The target is a PTS EIIB type-1 domain-containing protein from Sanguibacter: MGVDESVSVSEDAGVGVGESEGVTSIAAAVEVLSAVGGAANVVRLTRCWSRLRFVLADPACADLEILGRLRTVAVVVFQGGELQVALSQGLVEVFEALRLQLTSSAGD

The starting binder is an antibody Fv: VH: EVQLVESGGGLVQPKGSLKLSCAASGFTFSLRSMNWVRQAPGKGLEWVARIDPPLLGLVTYYADSVKDRFTISRDDSQSMLYLQMNNLKTEDTAMYYCVRHPFKYWGQGTSVTVSS VL: DIQMTQSPASLSASVGETVTITCRASGNINKLLAWFQQKQGKSPQLLVYNANILADGVPSRFSGSGSGTQYSLKINSLQPEDFGSYYCQHQRNLPFTFGGGTKLEIK

The site includes the target's helical residues Ala40, Asn41, Pro59, Ala60, Cys61, Leu64 and Glu65, strand residue Phe78, and loop residues Gly37, Ala57, Asp58, Asp63 and Asp108. It mixes acidic side chains with nonpolar surface. Binder residues are always marked heavy or light, and numbering is sequential along each chain. The structures and changes in binding described here are all computed predictions, with no measurement behind them. Each design is made from the best one so far, the incumbent, and compared with it.

The first design changes light Asn30 to Lys in CDR-L1 and light Phe96 to Gln in CDR-L3, and it ranks better than the start. Before and after, light position 30 only grazes the target's Ala40, and light position 96 only grazes Asp58. An amide may suit that carboxylate better than a phenyl ring, and lysine adds positive charge near an acidic site, but their effects cannot be separated. Both substitutions are carried forward.

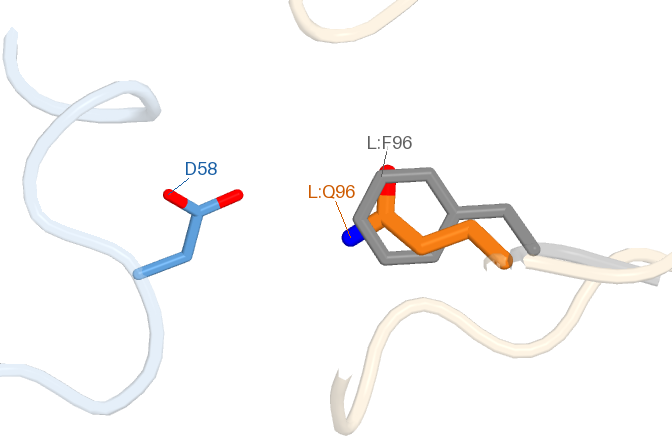
Light Phe96 to Gln beside target Asp58, with the old side chain gray, the new one orange and the target blue. Each close-up shows one of several predicted models, with close polar atoms joined by dashes; the discussion ignores those that don't recur across predictions.

Heavy Ser33 to Glu in CDR-H1, with heavy Leu56 to Pro in CDR-H2, scores far below the incumbent. The serine lies at the edge of target Ala60, while the leucine rests against Pro59, Ala60 and Phe78. The variant cannot be placed reliably on the target. Proline may distort the loop, or glutamate may be repelled by the acidic surface.

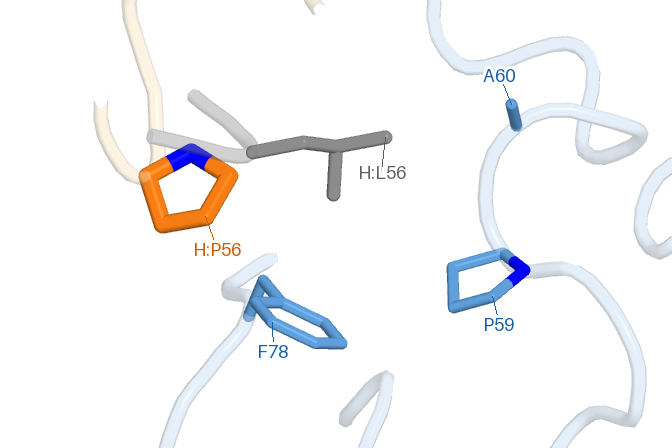
Heavy Leu56 to Pro, overlaid on the incumbent's pose, with target Pro59, Ala60 and Phe78.

Heavy Leu56 to Thr, on its own, is predicted to bind much more weakly. Threonine keeps the contact with target Phe78 but gives up Pro59 and Ala60. Neighboring heavy Leu55 also loses its contact with target Leu64, as does heavy His101 with Cys61. A shorter, more polar side chain apparently cannot fill this nonpolar patch.

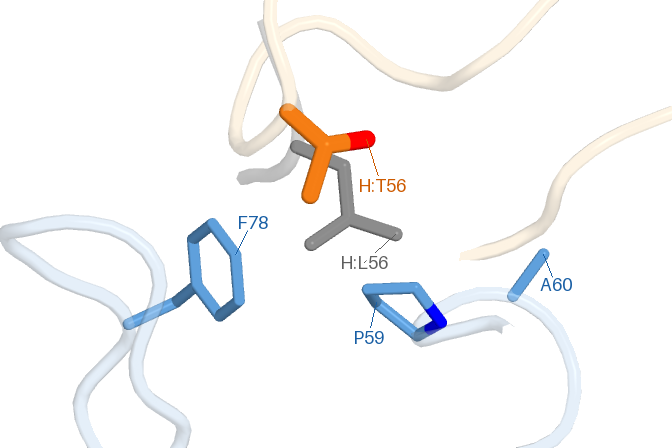
Heavy Leu56 to Thr with target Pro59, Ala60 and Phe78.

In CDR-H3, heavy Pro102 to Leu ranks far worse. Either residue lies against target Cys61, and the variant even gains a salt bridge from heavy Arg32 to Glu65 and contact from heavy Leu56 to Leu64. However, light Asn50 loses its hydrogen bond to the target's Gly37 backbone and its contact with Ala40. The compact, rigid proline may let both chains seat at once.

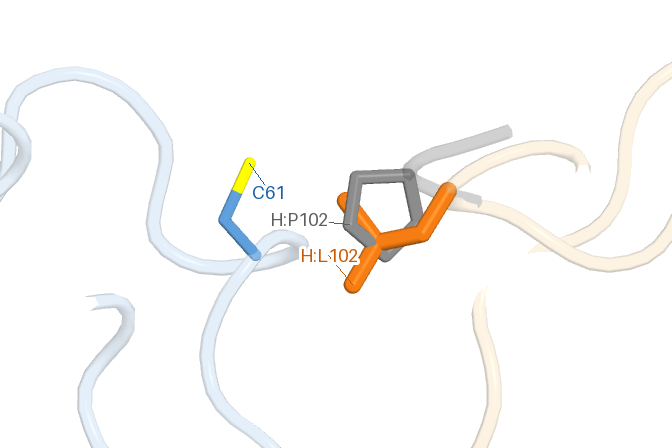
Heavy Pro102 to Leu beside target Cys61.

Combining heavy Ser33 to Glu with heavy Arg50 to Lys in CDR-H2 is predicted to be very damaging. In the incumbent, the arginine forms a salt bridge with target Asp58, whereas the variant has no dependable binding pose. Lysine keeps the charge but lacks arginine's broad hydrogen-bonding group, and glutamate adds an acid nearby. Either could be responsible.

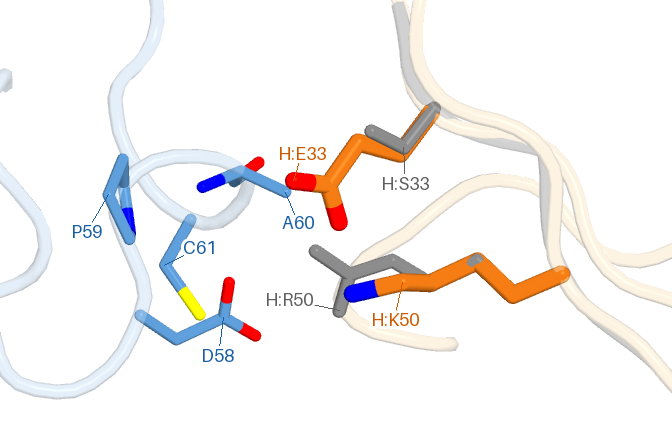
Heavy Arg50 to Lys and heavy Ser33 to Glu, overlaid on the incumbent's pose, with target Asp58, Pro59, Ala60 and Cys61.

With light Leu32 to Gln in CDR-L1 and light Arg92 to Ser in CDR-L3, predicted affinity is much lower. The leucine sits against target Ala40 and the arginine just brushes Ala57, but where the replacements lie is uncertain. The design sheds both a hydrophobic partner for alanine and a positive charge, and either loss may matter.

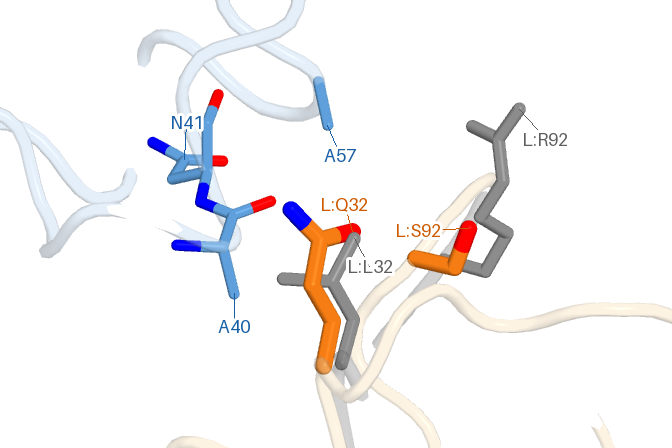
Light Leu32 to Gln and light Arg92 to Ser, overlaid on the incumbent's pose, with target Ala40, Asn41 and Ala57.

The design carrying heavy Arg50 to Thr and light Asn50 to His ranks far worse. No convincing complex emerges. Threonine cannot replace the salt bridge to target Asp58, and a histidine ring may not fit where the CDR-L2 asparagine meets the Gly37 backbone and Ala40.

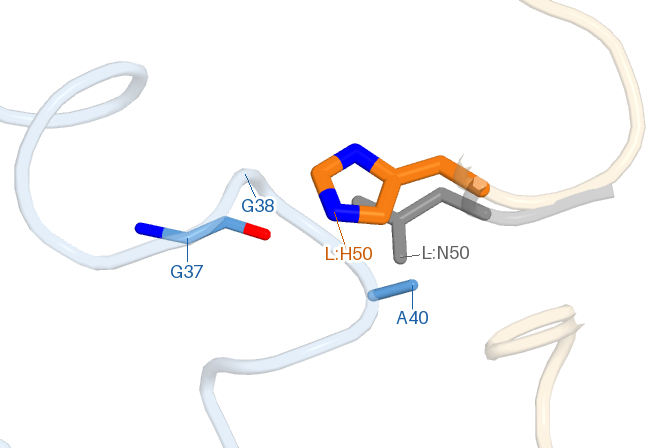
Light Asn50 to His, overlaid on the incumbent's pose, with target Gly37, Gly38 and Ala40.

Heavy Leu31 to Phe in CDR-H1 and heavy His101 to Tyr in CDR-H3 together score far below the incumbent. The leucine leans on target Glu65, and the histidine hydrogen-bonds to Asp58 while lying against Ala60 and Cys61. The variant's placement is unreliable, so crowding by the larger rings is only a possible explanation.

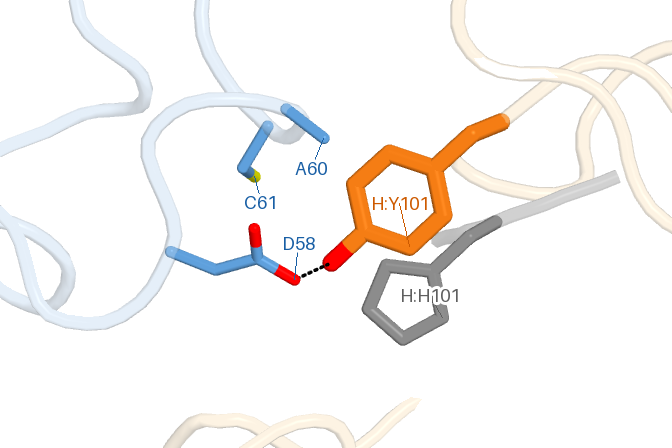
Heavy His101 to Tyr with target Asp58, Ala60 and Cys61.

Changing heavy Arg50 to Gln and light Asn50 to Phe gives a design predicted to bind much more weakly. Its pose is unresolved. Glutamine has no charge to offer target Asp58, and phenylalanine's side chain cannot make the hydrogen bond to Gly37, so each chain plausibly loses a polar anchor.

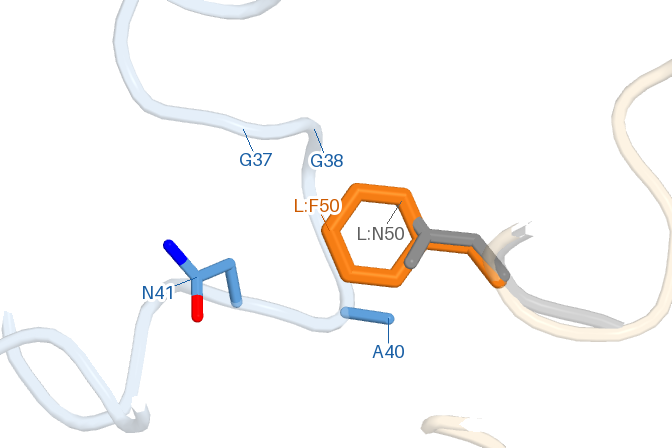
Light Asn50 to Phe, overlaid on the incumbent's pose, with target Gly37, Gly38, Ala40 and Asn41.

Heavy Arg50 to His, paired with light Gln96 to Asn, is predicted to be severely damaging. Both original residues face target Asp58, the arginine in a salt bridge and the glutamine in marginal contact. The new contacts cannot be assigned with confidence. Both replacements are shorter and histidine is mostly neutral, which may leave the aspartate poorly partnered.

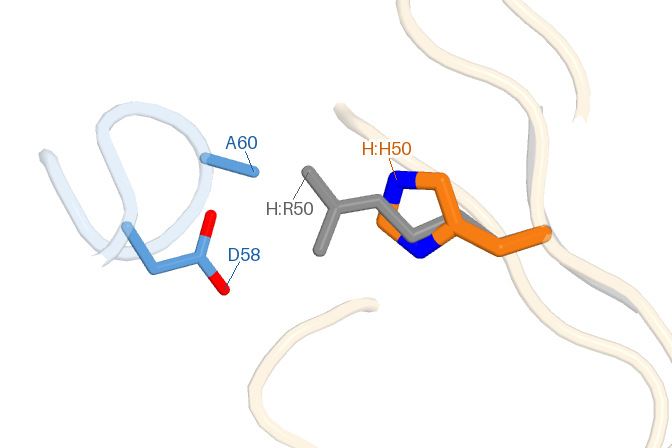
Heavy Arg50 to His, overlaid on the incumbent's pose, with target Asp58 and Ala60.

The single substitution heavy Leu56 to Ile ranks worse. Isoleucine meets target Pro59, Ala60 and Phe78 just as leucine does, so the contacts do not explain the drop. Like threonine, it branches close to the backbone, which suggests that shape matters here as well as hydrophobicity.

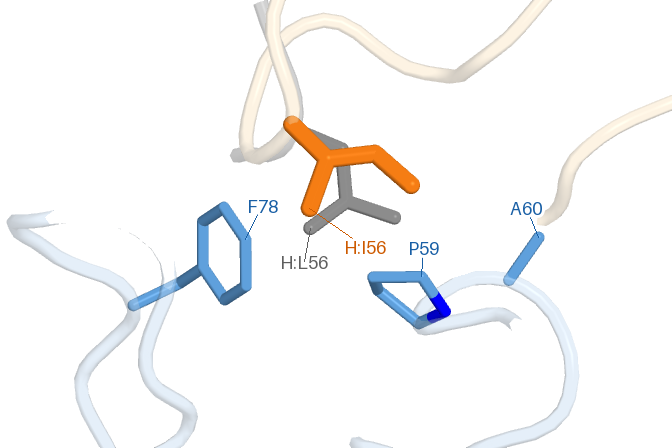
Heavy Leu56 to Ile with target Pro59, Ala60 and Phe78.

For heavy Leu55 to Glu, next door in CDR-H2, predicted affinity is lower. The leucine lies against target Leu64, whereas the glutamate meets Phe78 instead. Heavy Thr28 in CDR-H1 gains a backbone hydrogen bond to target Glu65, but that seemingly does not repay losing a leucine pairing and putting a charge on nonpolar surface.

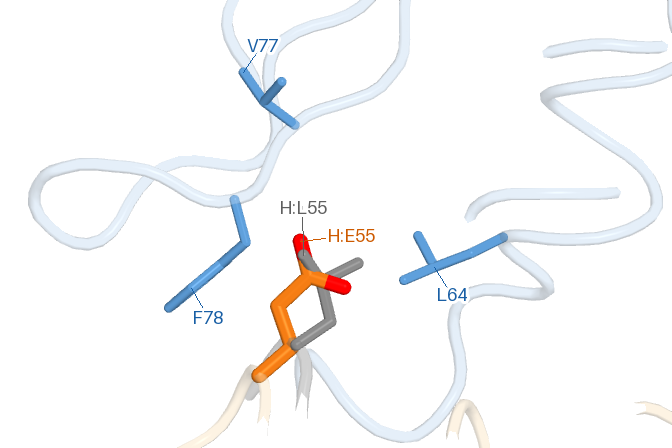
Heavy Leu55 to Glu with target Leu64, Val77 and Phe78.

In CDR-L3, light Gln91 to Arg is predicted to bind more tightly. Neither residue touches the target consistently, and the gains appear elsewhere: heavy Thr28 adds a backbone hydrogen bond to target Glu65, heavy Leu31 reaches Leu64, and light Leu32 reaches Asn41. The effect is probably indirect, through the seating of the loops or attraction to the acidic target. This design becomes the incumbent.

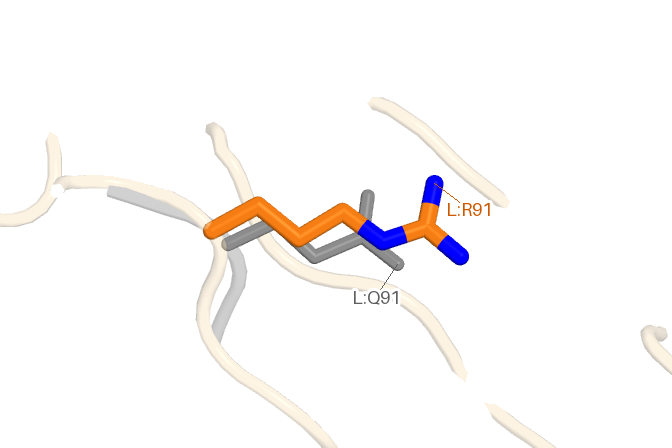
Light Gln91 to Arg, with no target residue near enough to be drawn.

Heavy Pro102 to Tyr, together with light Leu32 to His, scores far below the new incumbent. The proline contacts target Cys61 and the leucine spans Ala40 and Asn41, but the variant settles into no credible pose. Tyrosine may disturb CDR-H3, as leucine seems to at that position, and histidine may cover the alanine less well.

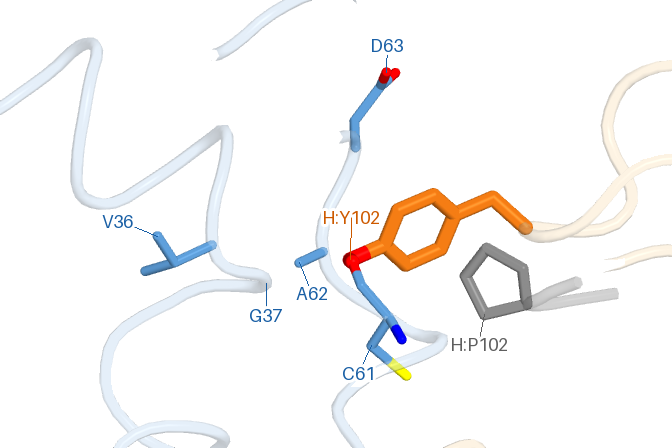
Heavy Pro102 to Tyr with target Val36, Gly37, Cys61, Ala62 and Asp63.

A design with heavy Leu55 to Gly and heavy His101 to Trp ranks far worse. How it would sit on the target is unclear. Glycine removes the side chain that meets target Leu64 and may loosen the loop, while tryptophan may be too large for histidine's place among Asp58, Ala60 and Cys61.

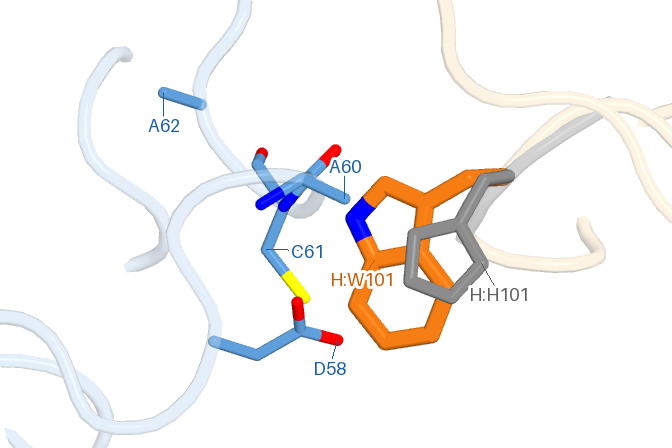
Heavy His101 to Trp, overlaid on the incumbent's pose, with target Asp58, Ala60, Cys61 and Ala62.

The best design overall carries light Asn30 to Lys, light Gln91 to Arg and light Phe96 to Gln, with the heavy chain unchanged. It ranks far better than the start, and in its confidently predicted interface light Gln96 hydrogen-bonds to target Asp58.

Its sequence is: VH: EVQLVESGGGLVQPKGSLKLSCAASGFTFSLRSMNWVRQAPGKGLEWVARIDPPLLGLVTYYADSVKDRFTISRDDSQSMLYLQMNNLKTEDTAMYYCVRHPFKYWGQGTSVTVSS VL: DIQMTQSPASLSASVGETVTITCRASGNIKKLLAWFQQKQGKSPQLLVYNANILADGVPSRFSGSGSGTQYSLKINSLQPEDFGSYYCQHRRNLPQTFGGGTKLEIK

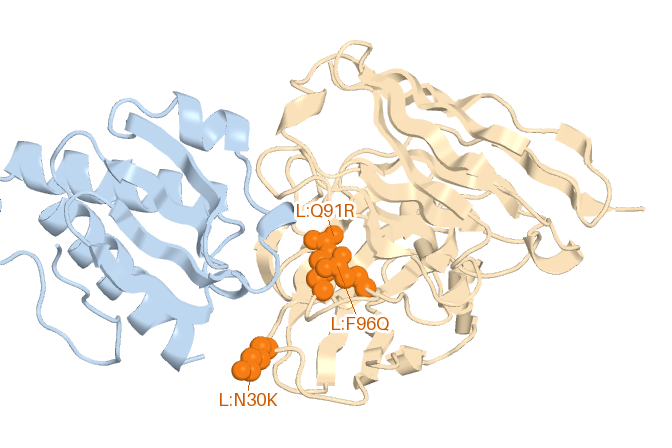
The whole final complex, with the target pale blue, the binder pale orange and the side chains that differ from the start as orange spheres.

The predictions favor a binder that meets this target's acids with positive charges and hydrogen bonds. Heavy Arg50, heavy His101 and light Gln96 converge on Asp58, heavy Arg32 pairs with Asp63, light Lys31 pairs with Asp108, and heavy Thr28 bonds to Glu65. Light Asn50 offers a small amide to the Gly37 backbone. Nonpolar side chains carry the rest: heavy Leu56 on Pro59, Ala60 and Phe78, heavy Leu55 and heavy Leu31 on Leu64, heavy Pro102 on Cys61, and light Leu32 on Ala40 and Asn41.

The clearest things to avoid, from single substitutions, are threonine or isoleucine at heavy 56, glutamate at heavy 55 and leucine at heavy 102. Replacing heavy Arg50, enlarging heavy His101 or light Asn50, making light Leu32 polar and putting an acid at heavy 33 also look unfavorable, though each appears only alongside another substitution. The predictions favor keeping that core intact and adding basic or polar side chains at light-chain positions that start with little or no target contact.